Q: What is the target?

A: A cyanobacterial cell wall hydrolase, or autolysin, possibly just one domain of it. The binder is a nanobody.

Q: Here are the sequences, numbered sequentially rather than by an antibody scheme.

Target: MRRRGKQWGGFILTLMAVLMLASPAQAQRTRVIQAPAPYNACNLRSAGGIQYRVVGTFRNGVAVTLLGESGRGWYRVQVGEEIGWMARQCLGL

Starting nanobody: QVQLVESGGGLVQAGGSLRLSCTASGYPYTPDDLAWYRQAPGKERELVAAISIGGSTNYADSVKGRFTISRDNTKNTVSLQMDSLKPEDTAVYYCNALWILYSSDFGLVFWGQGTQVTVSS

The predicted pose of the binder on its target:
């Protein structure tokens, strides 16, 4: 039995990007996805590492909330309804 | 350069049908996900239907049983068959394509320009 669907399908969870004017404290916890050209989206993974399953892919400009855990260049984040790990290169960190 | 071209929109009576089509070009690989979104005046853009490269589908509750998404991977085309249309389905419909680069931090997401669907009562 294969369990690939929602976790692998890469269905685009489009958060309508509401550009919020954030306080300084919120800006420190909130990042914006910023893949370098020619790319325009970043992978969210089940754990911190390129070997782990992609659970979602989100376009540049989408807001990301840092959840506090990090290591080896990976950050635990929330993007919309999804929680996972994103590489520092995607977050400007 | 990646392009998504929608077609098939128009004016239809309630209870009628329309078929939308979208072709993705300008990237050498087949999109991992193809989707239709819609945006009605004064509302946020919402997911209507999505289909993965393997054929798994996801539908908004408001369209289940009435809309059918399909894709042709040899032509990089996604279609949306819309049956039993209601005035509430009136919106601009947007094609969306996602390429997941599994061995990379990054991906590619593109949108079409949109096609108008108007359902009159």
């Amino acid at each position: 039995m294969r369990r690939r669907g929602k976790q692998w399908g890469g269905f685009i969870l489009t958060l309508m990007a509401v550009l919020m004017l954030a306080s300084p404290a919120q800006a420190q916890r909130t990042r914006v996805i910023q893949a370098p050209a020619p790319y325009n989206a970043c992978n969210l993974r089940s754990a911190g590492g390129i070997q782990y399953r992609v659970v979602g892919t989100f376009r540049n400009g989408v807001a990301v909330t840092l959840l506090g855990e990090s290591g080896r260049g990976w950050y635990r984040v929330q993007v919309g309804e999804e929680i996972g790990w994103m590489a520092r290169q995607c977050l400007g960190l | 350069q990646v392009q998504l071209v929608e077609s098939g929109g128009g004016l239809v009576q309630a209870g009628g049908s329309l078929r939308l089509s979208c072709t993705a070009s300008g990237y050498p690989y087949t999109p991992d996900d193809l989707a239709w979104y819609r945006q009605a005046p004064g509302k946020e853009r919402e997911l209507v239907a999505a289909i993965s490269i393997g054929g798994s589908t996801n539908y908004a509750d408001s369209v289940k049983g009435r809309f059918t998404i399909s894709r042709d991977n040899t032509k990089n085309t996604v279609s949306l068959q819309m049956d039993s249309l209601k005035p509430e389905d009136t919106a601009v419909y947007y094609c969306n394509a996602l390429w997941i680069l599994y061995s990379s931090d990054f991906g590619l997401v593109f949108w079409g320009q949109g096609t108008q669907v108007t359902v009159s009562s």

Where is the site?

A: Mainly along the target's loop and strand from Ala35 to Arg45, with neighbors including Val54, Arg59 and Gln89. All structures and outcomes here come from computation, not experiment. Each design mutates the working design, the best nanobody so far, and is compared with it.

Q: CDR3 Leu108 packs against target Tyr39. Does Leu108Pro raise, lower or preserve binding?

A: It sharply lowers predicted binding, and no reliable pose emerges. Proline may distort the loop as well as remove leucine's packing.

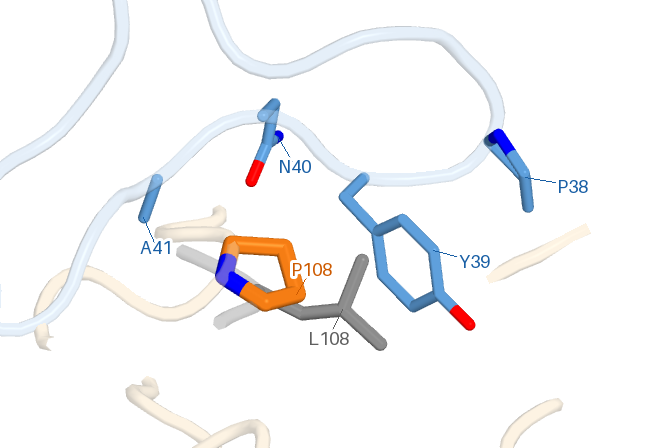
Leu108Pro overlaid on the earlier pose near target Tyr39 and Asn40, with the old side chain gray, the new orange and the target blue. Each close-up shows one of several predicted models, with close polar atoms joined by dashes; some don't hold up in repeat predictions, and the text doesn't count them.

Q: Asn96, in CDR3, has no consistent target contact. Is Asn96Val worth synthesizing for tighter binding?

A: Probably not; predicted binding looks unchanged. Valine only grazes target Trp8 and Phe11, so asparagine stays.

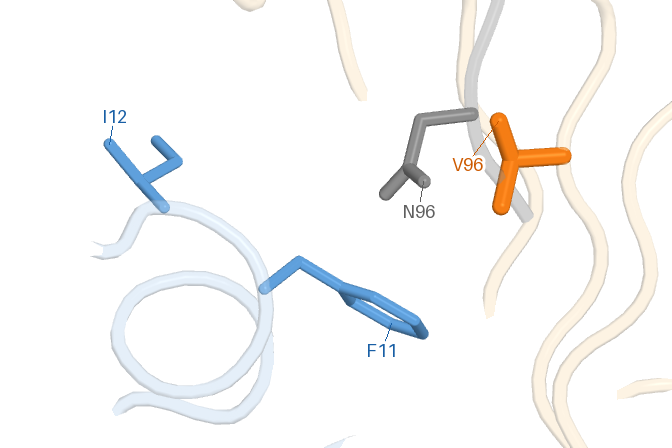
Asn96Val near target Phe11 and Ile12.

Q: In CDR3, Leu101 touches target Tyr39 and hydrogen-bonds through backbone to Asn43, while Gly107 pairs backbones with target Asn40 and Ala41. Is Leu101Ala/Gly107Asn a stronger or weaker candidate?

A: Much weaker, the predictions suggest, with no dependable pose. Lost packing or crowding at the glycine could be responsible.

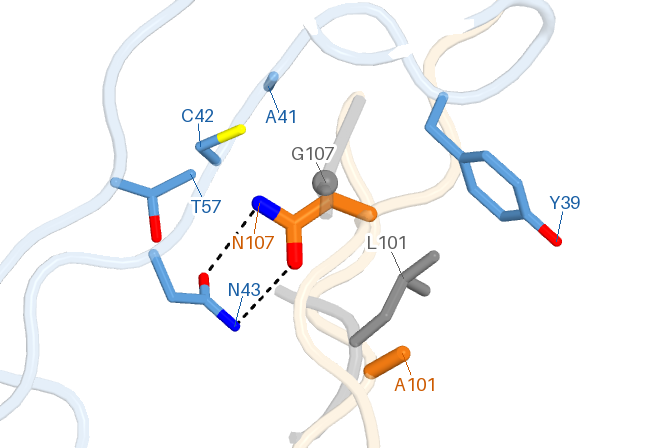
Leu101Ala/Gly107Asn with target Tyr39, Ala41 and Asn43.

Q: CDR2 Ser56 has no steady contact, and Leu108 rests on target Tyr39. What does Ser56Gly/Leu108Gly do to binding?

A: Predicted binding falls steeply, and the pose is uncertain. Like proline, glycine removes leucine's hydrophobic side chain, a plausible cause, though Ser56Gly may contribute.

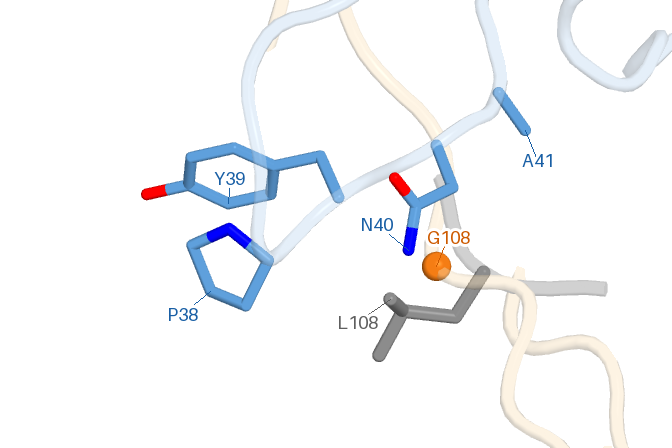
Leu108Gly beside target Pro38 and Tyr39.

Q: CDR3 Phe106 nestles among target Ala35, Pro36, Tyr39, Cys42, Gln89 and Cys90; Phe110 brushes target Asn40. Is Phe106Tyr/Phe110Leu worth making?

A: Probably not; modelled binding is similar, so neither is kept. Tyrosine retains the pocket contacts except Gln89 and makes a backbone hydrogen bond to target Asn43. The pose shifts, Leu110 has no steady contact, and Leu108 leaves target Tyr39. Either ring seems to fit.

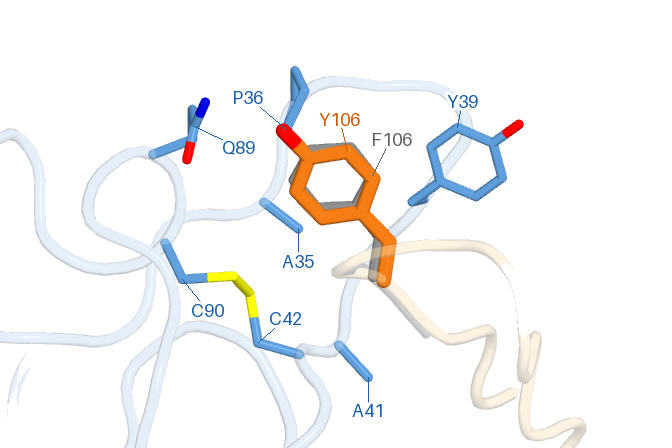
Phe106Tyr among target Pro36, Tyr39, Cys42 and Cys90.

Q: Ser56Arg/Phe106Ile changes the noncontacting serine and that same pocket ring. Stronger or weaker?

A: Far weaker in prediction, without a trustworthy pose. Branched isoleucine may fill the pocket poorly, but arginine's effect cannot be separated.

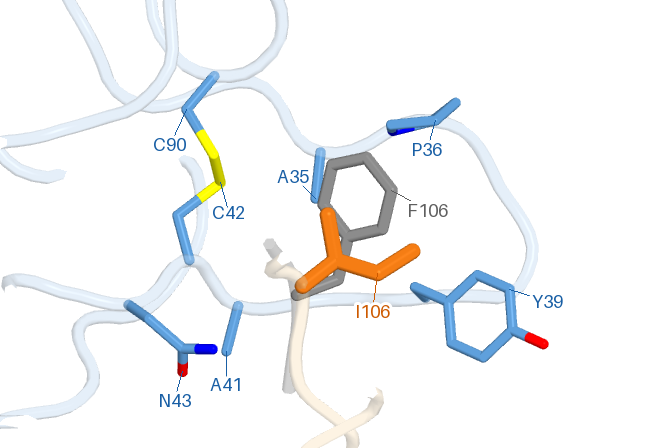
Phe106Ile among target Pro36, Tyr39 and Cys42.

Q: In CDR3, Tyr102 touches target Val54 and has a backbone hydrogen bond to Arg45. Asp105 pairs backbones with target Asn43 and touches Ala87. How does Tyr102Arg/Asp105Leu affect binding?

A: It raises predicted binding and becomes the working design. Both backbone bonds persist. Arg102 gives up target Val54, while Leu105 packs on target Trp74, Ala87 and Gln89, a surface that plausibly prefers a hydrocarbon to a charge. The pose shifts: binder Tyr37 and Asn96 hydrogen-bond to target Arg59, while Gly107 and Val109 lose their bonds to target Asn40. Neither mutation earns sole credit.

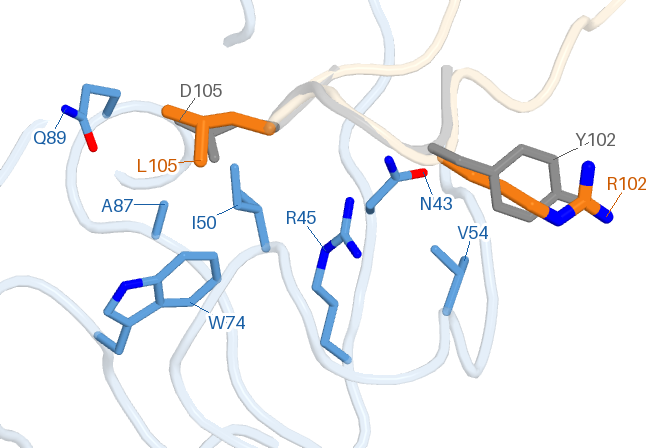
Tyr102Arg/Asp105Leu with target Arg45, Val54, Trp74, Ala87 and Gln89.

Q: Leu101 lies against target Tyr39, and Leu105 against that Trp74 patch. Is Leu101Phe/Leu105Val worth synthesizing?

A: No, it is predicted to bind worse. Phe101 keeps leucine's contacts, but Val105 misses target Gln89, and binder Leu98 loses packing on target Arg59. Valine may be too short, though phenylalanine could also cost something.

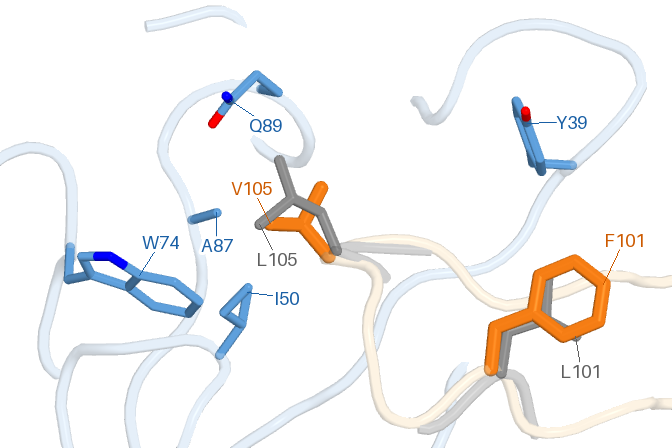
Leu101Phe/Leu105Val with target Tyr39, Trp74 and Gln89.

Q: Leu101 and Phe106 both touch target Tyr39, the latter from within its pocket. Is Leu101Ala/Phe106Asn stronger or weaker?

A: Much weaker, by prediction. Backbone bonds to target Asn43 survive, but Ala101 loses Tyr39, and Asn106 retains only Tyr39 from the pocket. Binder Tyr37 and Leu98 also stop packing on target Arg59. Backbone bonds apparently cannot make up for lost packing.

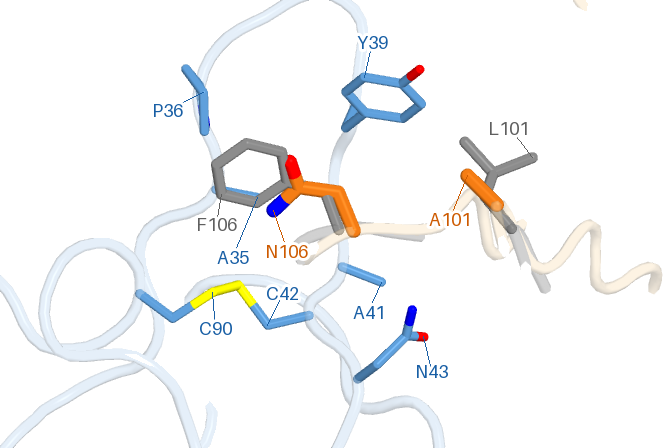
Leu101Ala/Phe106Asn with target Pro36, Tyr39, Cys42 and Asn43.

Q: CDR1 Asp33, initially against target Phe11, now lacks a steady partner, and Phe106 fills its pocket. Does Asp33Glu/Phe106Tyr raise, lower or preserve binding?

A: It raises modelled binding, and both mutations join the working design. Glu33 forms a salt bridge with target Arg59, and Tyr106 keeps the pocket except Gln89. Since tyrosine appeared earlier without benefit, glutamate's longer reach may explain the gain, but it is not tested alone.

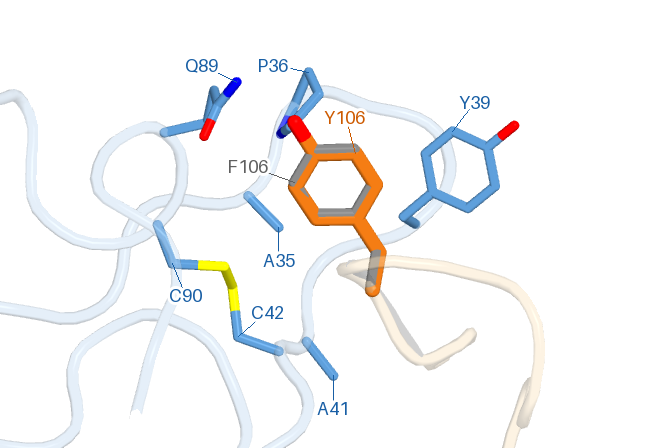
Phe106Tyr with target Ala35, Pro36, Tyr39 and Gln89.

Q: Leu101 contacts target Tyr39, and CDR3 Ser104 makes backbone hydrogen bonds with target Asn43 and Arg45. Is Leu101Val/Ser104Thr worth making?

A: Probably not; computed binding is about level, so it is set aside. The backbone bonds hold. Val101 loses target Tyr39, while Leu108 gains target Pro38, perhaps compensating.

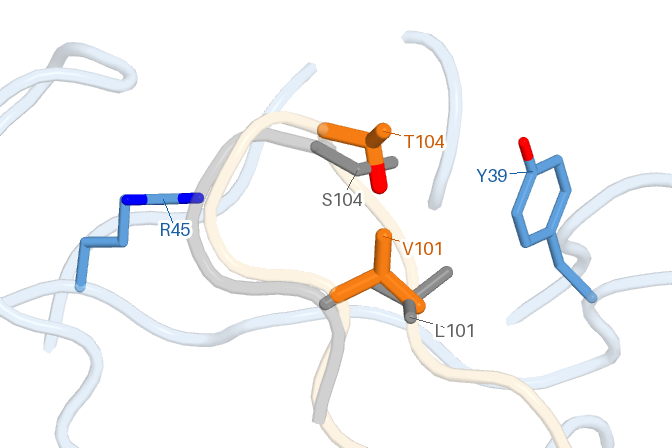
Leu101Val/Ser104Thr near target Tyr39 and Arg45.

Q: CDR1 Tyr29 has no regular contact, and CDR3 Ile100 meets target Val54. Is Tyr29Phe/Ile100Val stronger or weaker?

A: Neither; it is predicted to be equivalent and is not kept. Phe29 still has no partner, and Val100 still reaches target Val54, so isoleucine's extra carbon seems dispensable.

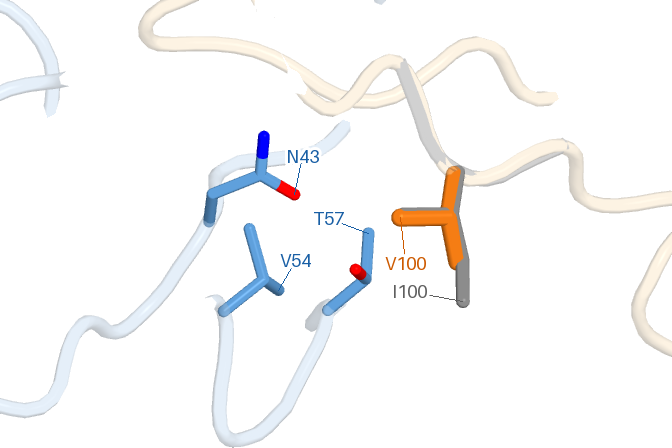
Ile100Val beside target Val54 and Thr57.

Q: CDR3 Leu98 sits against target Thr57 and Arg59, and Tyr106 occupies the pocket. What does Leu98Phe/Tyr106Ser do?

A: It greatly lowers predicted binding, leaving no convincing pose. Serine would leave the pocket largely empty, consistent with the other ring removals, though Phe98 might also crowd the target.

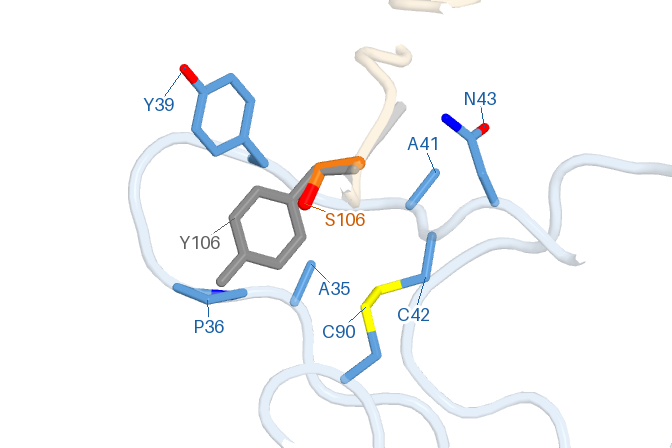
Tyr106Ser among target Pro36, Tyr39 and Cys42.

Q: Arg102 has a backbone hydrogen bond to target Arg45. Is Arg102Pro worth synthesizing?

A: Probably not; expected binding barely moves, and arginine stays. The bond persists, and Leu105 gains contact with target Ile50. Arginine's side chain thus seems unimportant, which points toward Leu105 for their earlier joint gain.

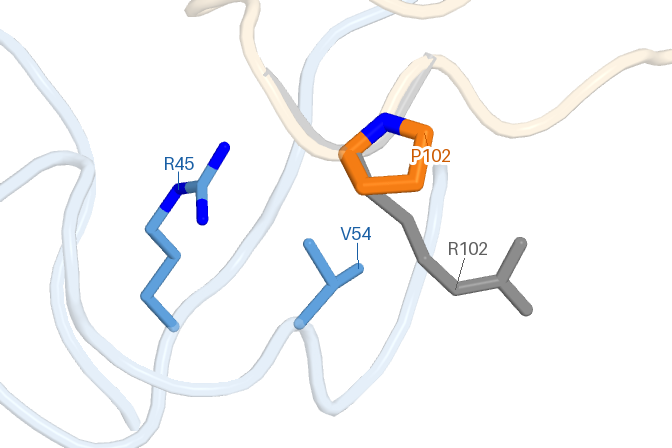
Arg102Pro near target Arg45 and Val54.

Q: Glu33 has its salt bridge with target Arg59, and Gly107 pairs backbones with target Ala41. Is Glu33Asp/Gly107Gln stronger or weaker?

A: Far weaker, the model suggests, with no credible pose. Earlier designs dock with Asp33, so suspicion falls on glutamine: position 107 may lack room for its side chain.

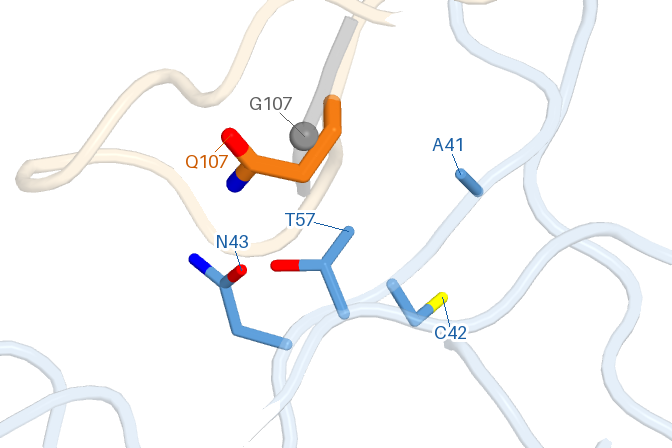
Gly107Gln beside target Ala41, Cys42 and Asn43.

Q: CDR3 Val109 pairs backbones with target Tyr39 and touches Asn40, Ala41 and Arg59. Does Val109Phe raise, lower or preserve binding?

A: It raises predicted binding and is carried forward. Phe109 keeps the Tyr39 pairing, adds a backbone bond to target Asn40, and packs on Asn40 and Arg59, though no longer Ala41. Framework Trp111 also meets target Arg59, while Glu33, Asn96 and Leu98 lose it. Aromatic packing against the arginine may outweigh those losses.

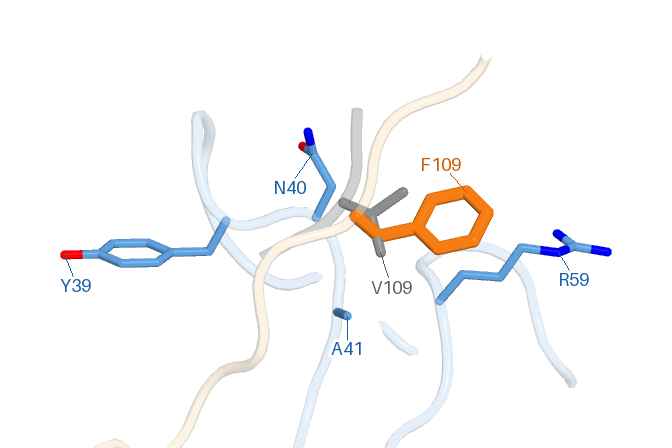
Val109Phe with target Tyr39, Asn40 and Arg59.

Q: Which design is best overall?

A: Asp33Glu/Tyr102Arg/Asp105Leu/Phe106Tyr/Val109Phe, predicted to bind far better than the start, with a confidently modelled interface.

Final nanobody: QVQLVESGGGLVQAGGSLRLSCTASGYPYTPDELAWYRQAPGKERELVAAISIGGSTNYADSVKGRFTISRDNTKNTVSLQMDSLKPEDTAVYYCNALWILRSSLYGLFFWGQGTQVTVSS

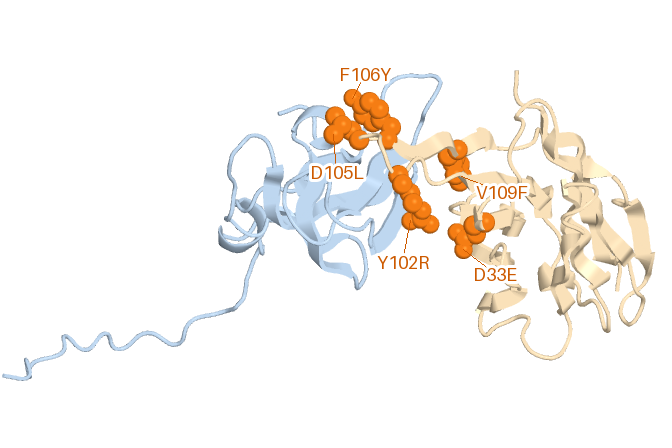
The final complex, with the target pale blue, the binder pale orange and side chains differing from the start as orange spheres.

Q: What does this target want from a binder?

A: The predictions favor a CDR3 that hydrogen-bonds through backbone along target Tyr39 to Arg45, anchored by hydrophobic side chains. They favor phenylalanine or tyrosine at binder position 106 for the Pro36 and Cys42 pocket, leucine at 105 against target Trp74, glycine at 107, leucine at 108 against target Tyr39, and phenylalanine at 109 against target Arg59. Binder positions 100, 102 and 104 tolerate the changes tried, and Glu33's salt bridge appears dispensable once Phe109 is present.

They argue against removing the ring at 106, enlarging Gly107, or putting proline or glycine at 108. Of these, only Leu108Pro is tested alone, so the rest are inferred from paired mutations.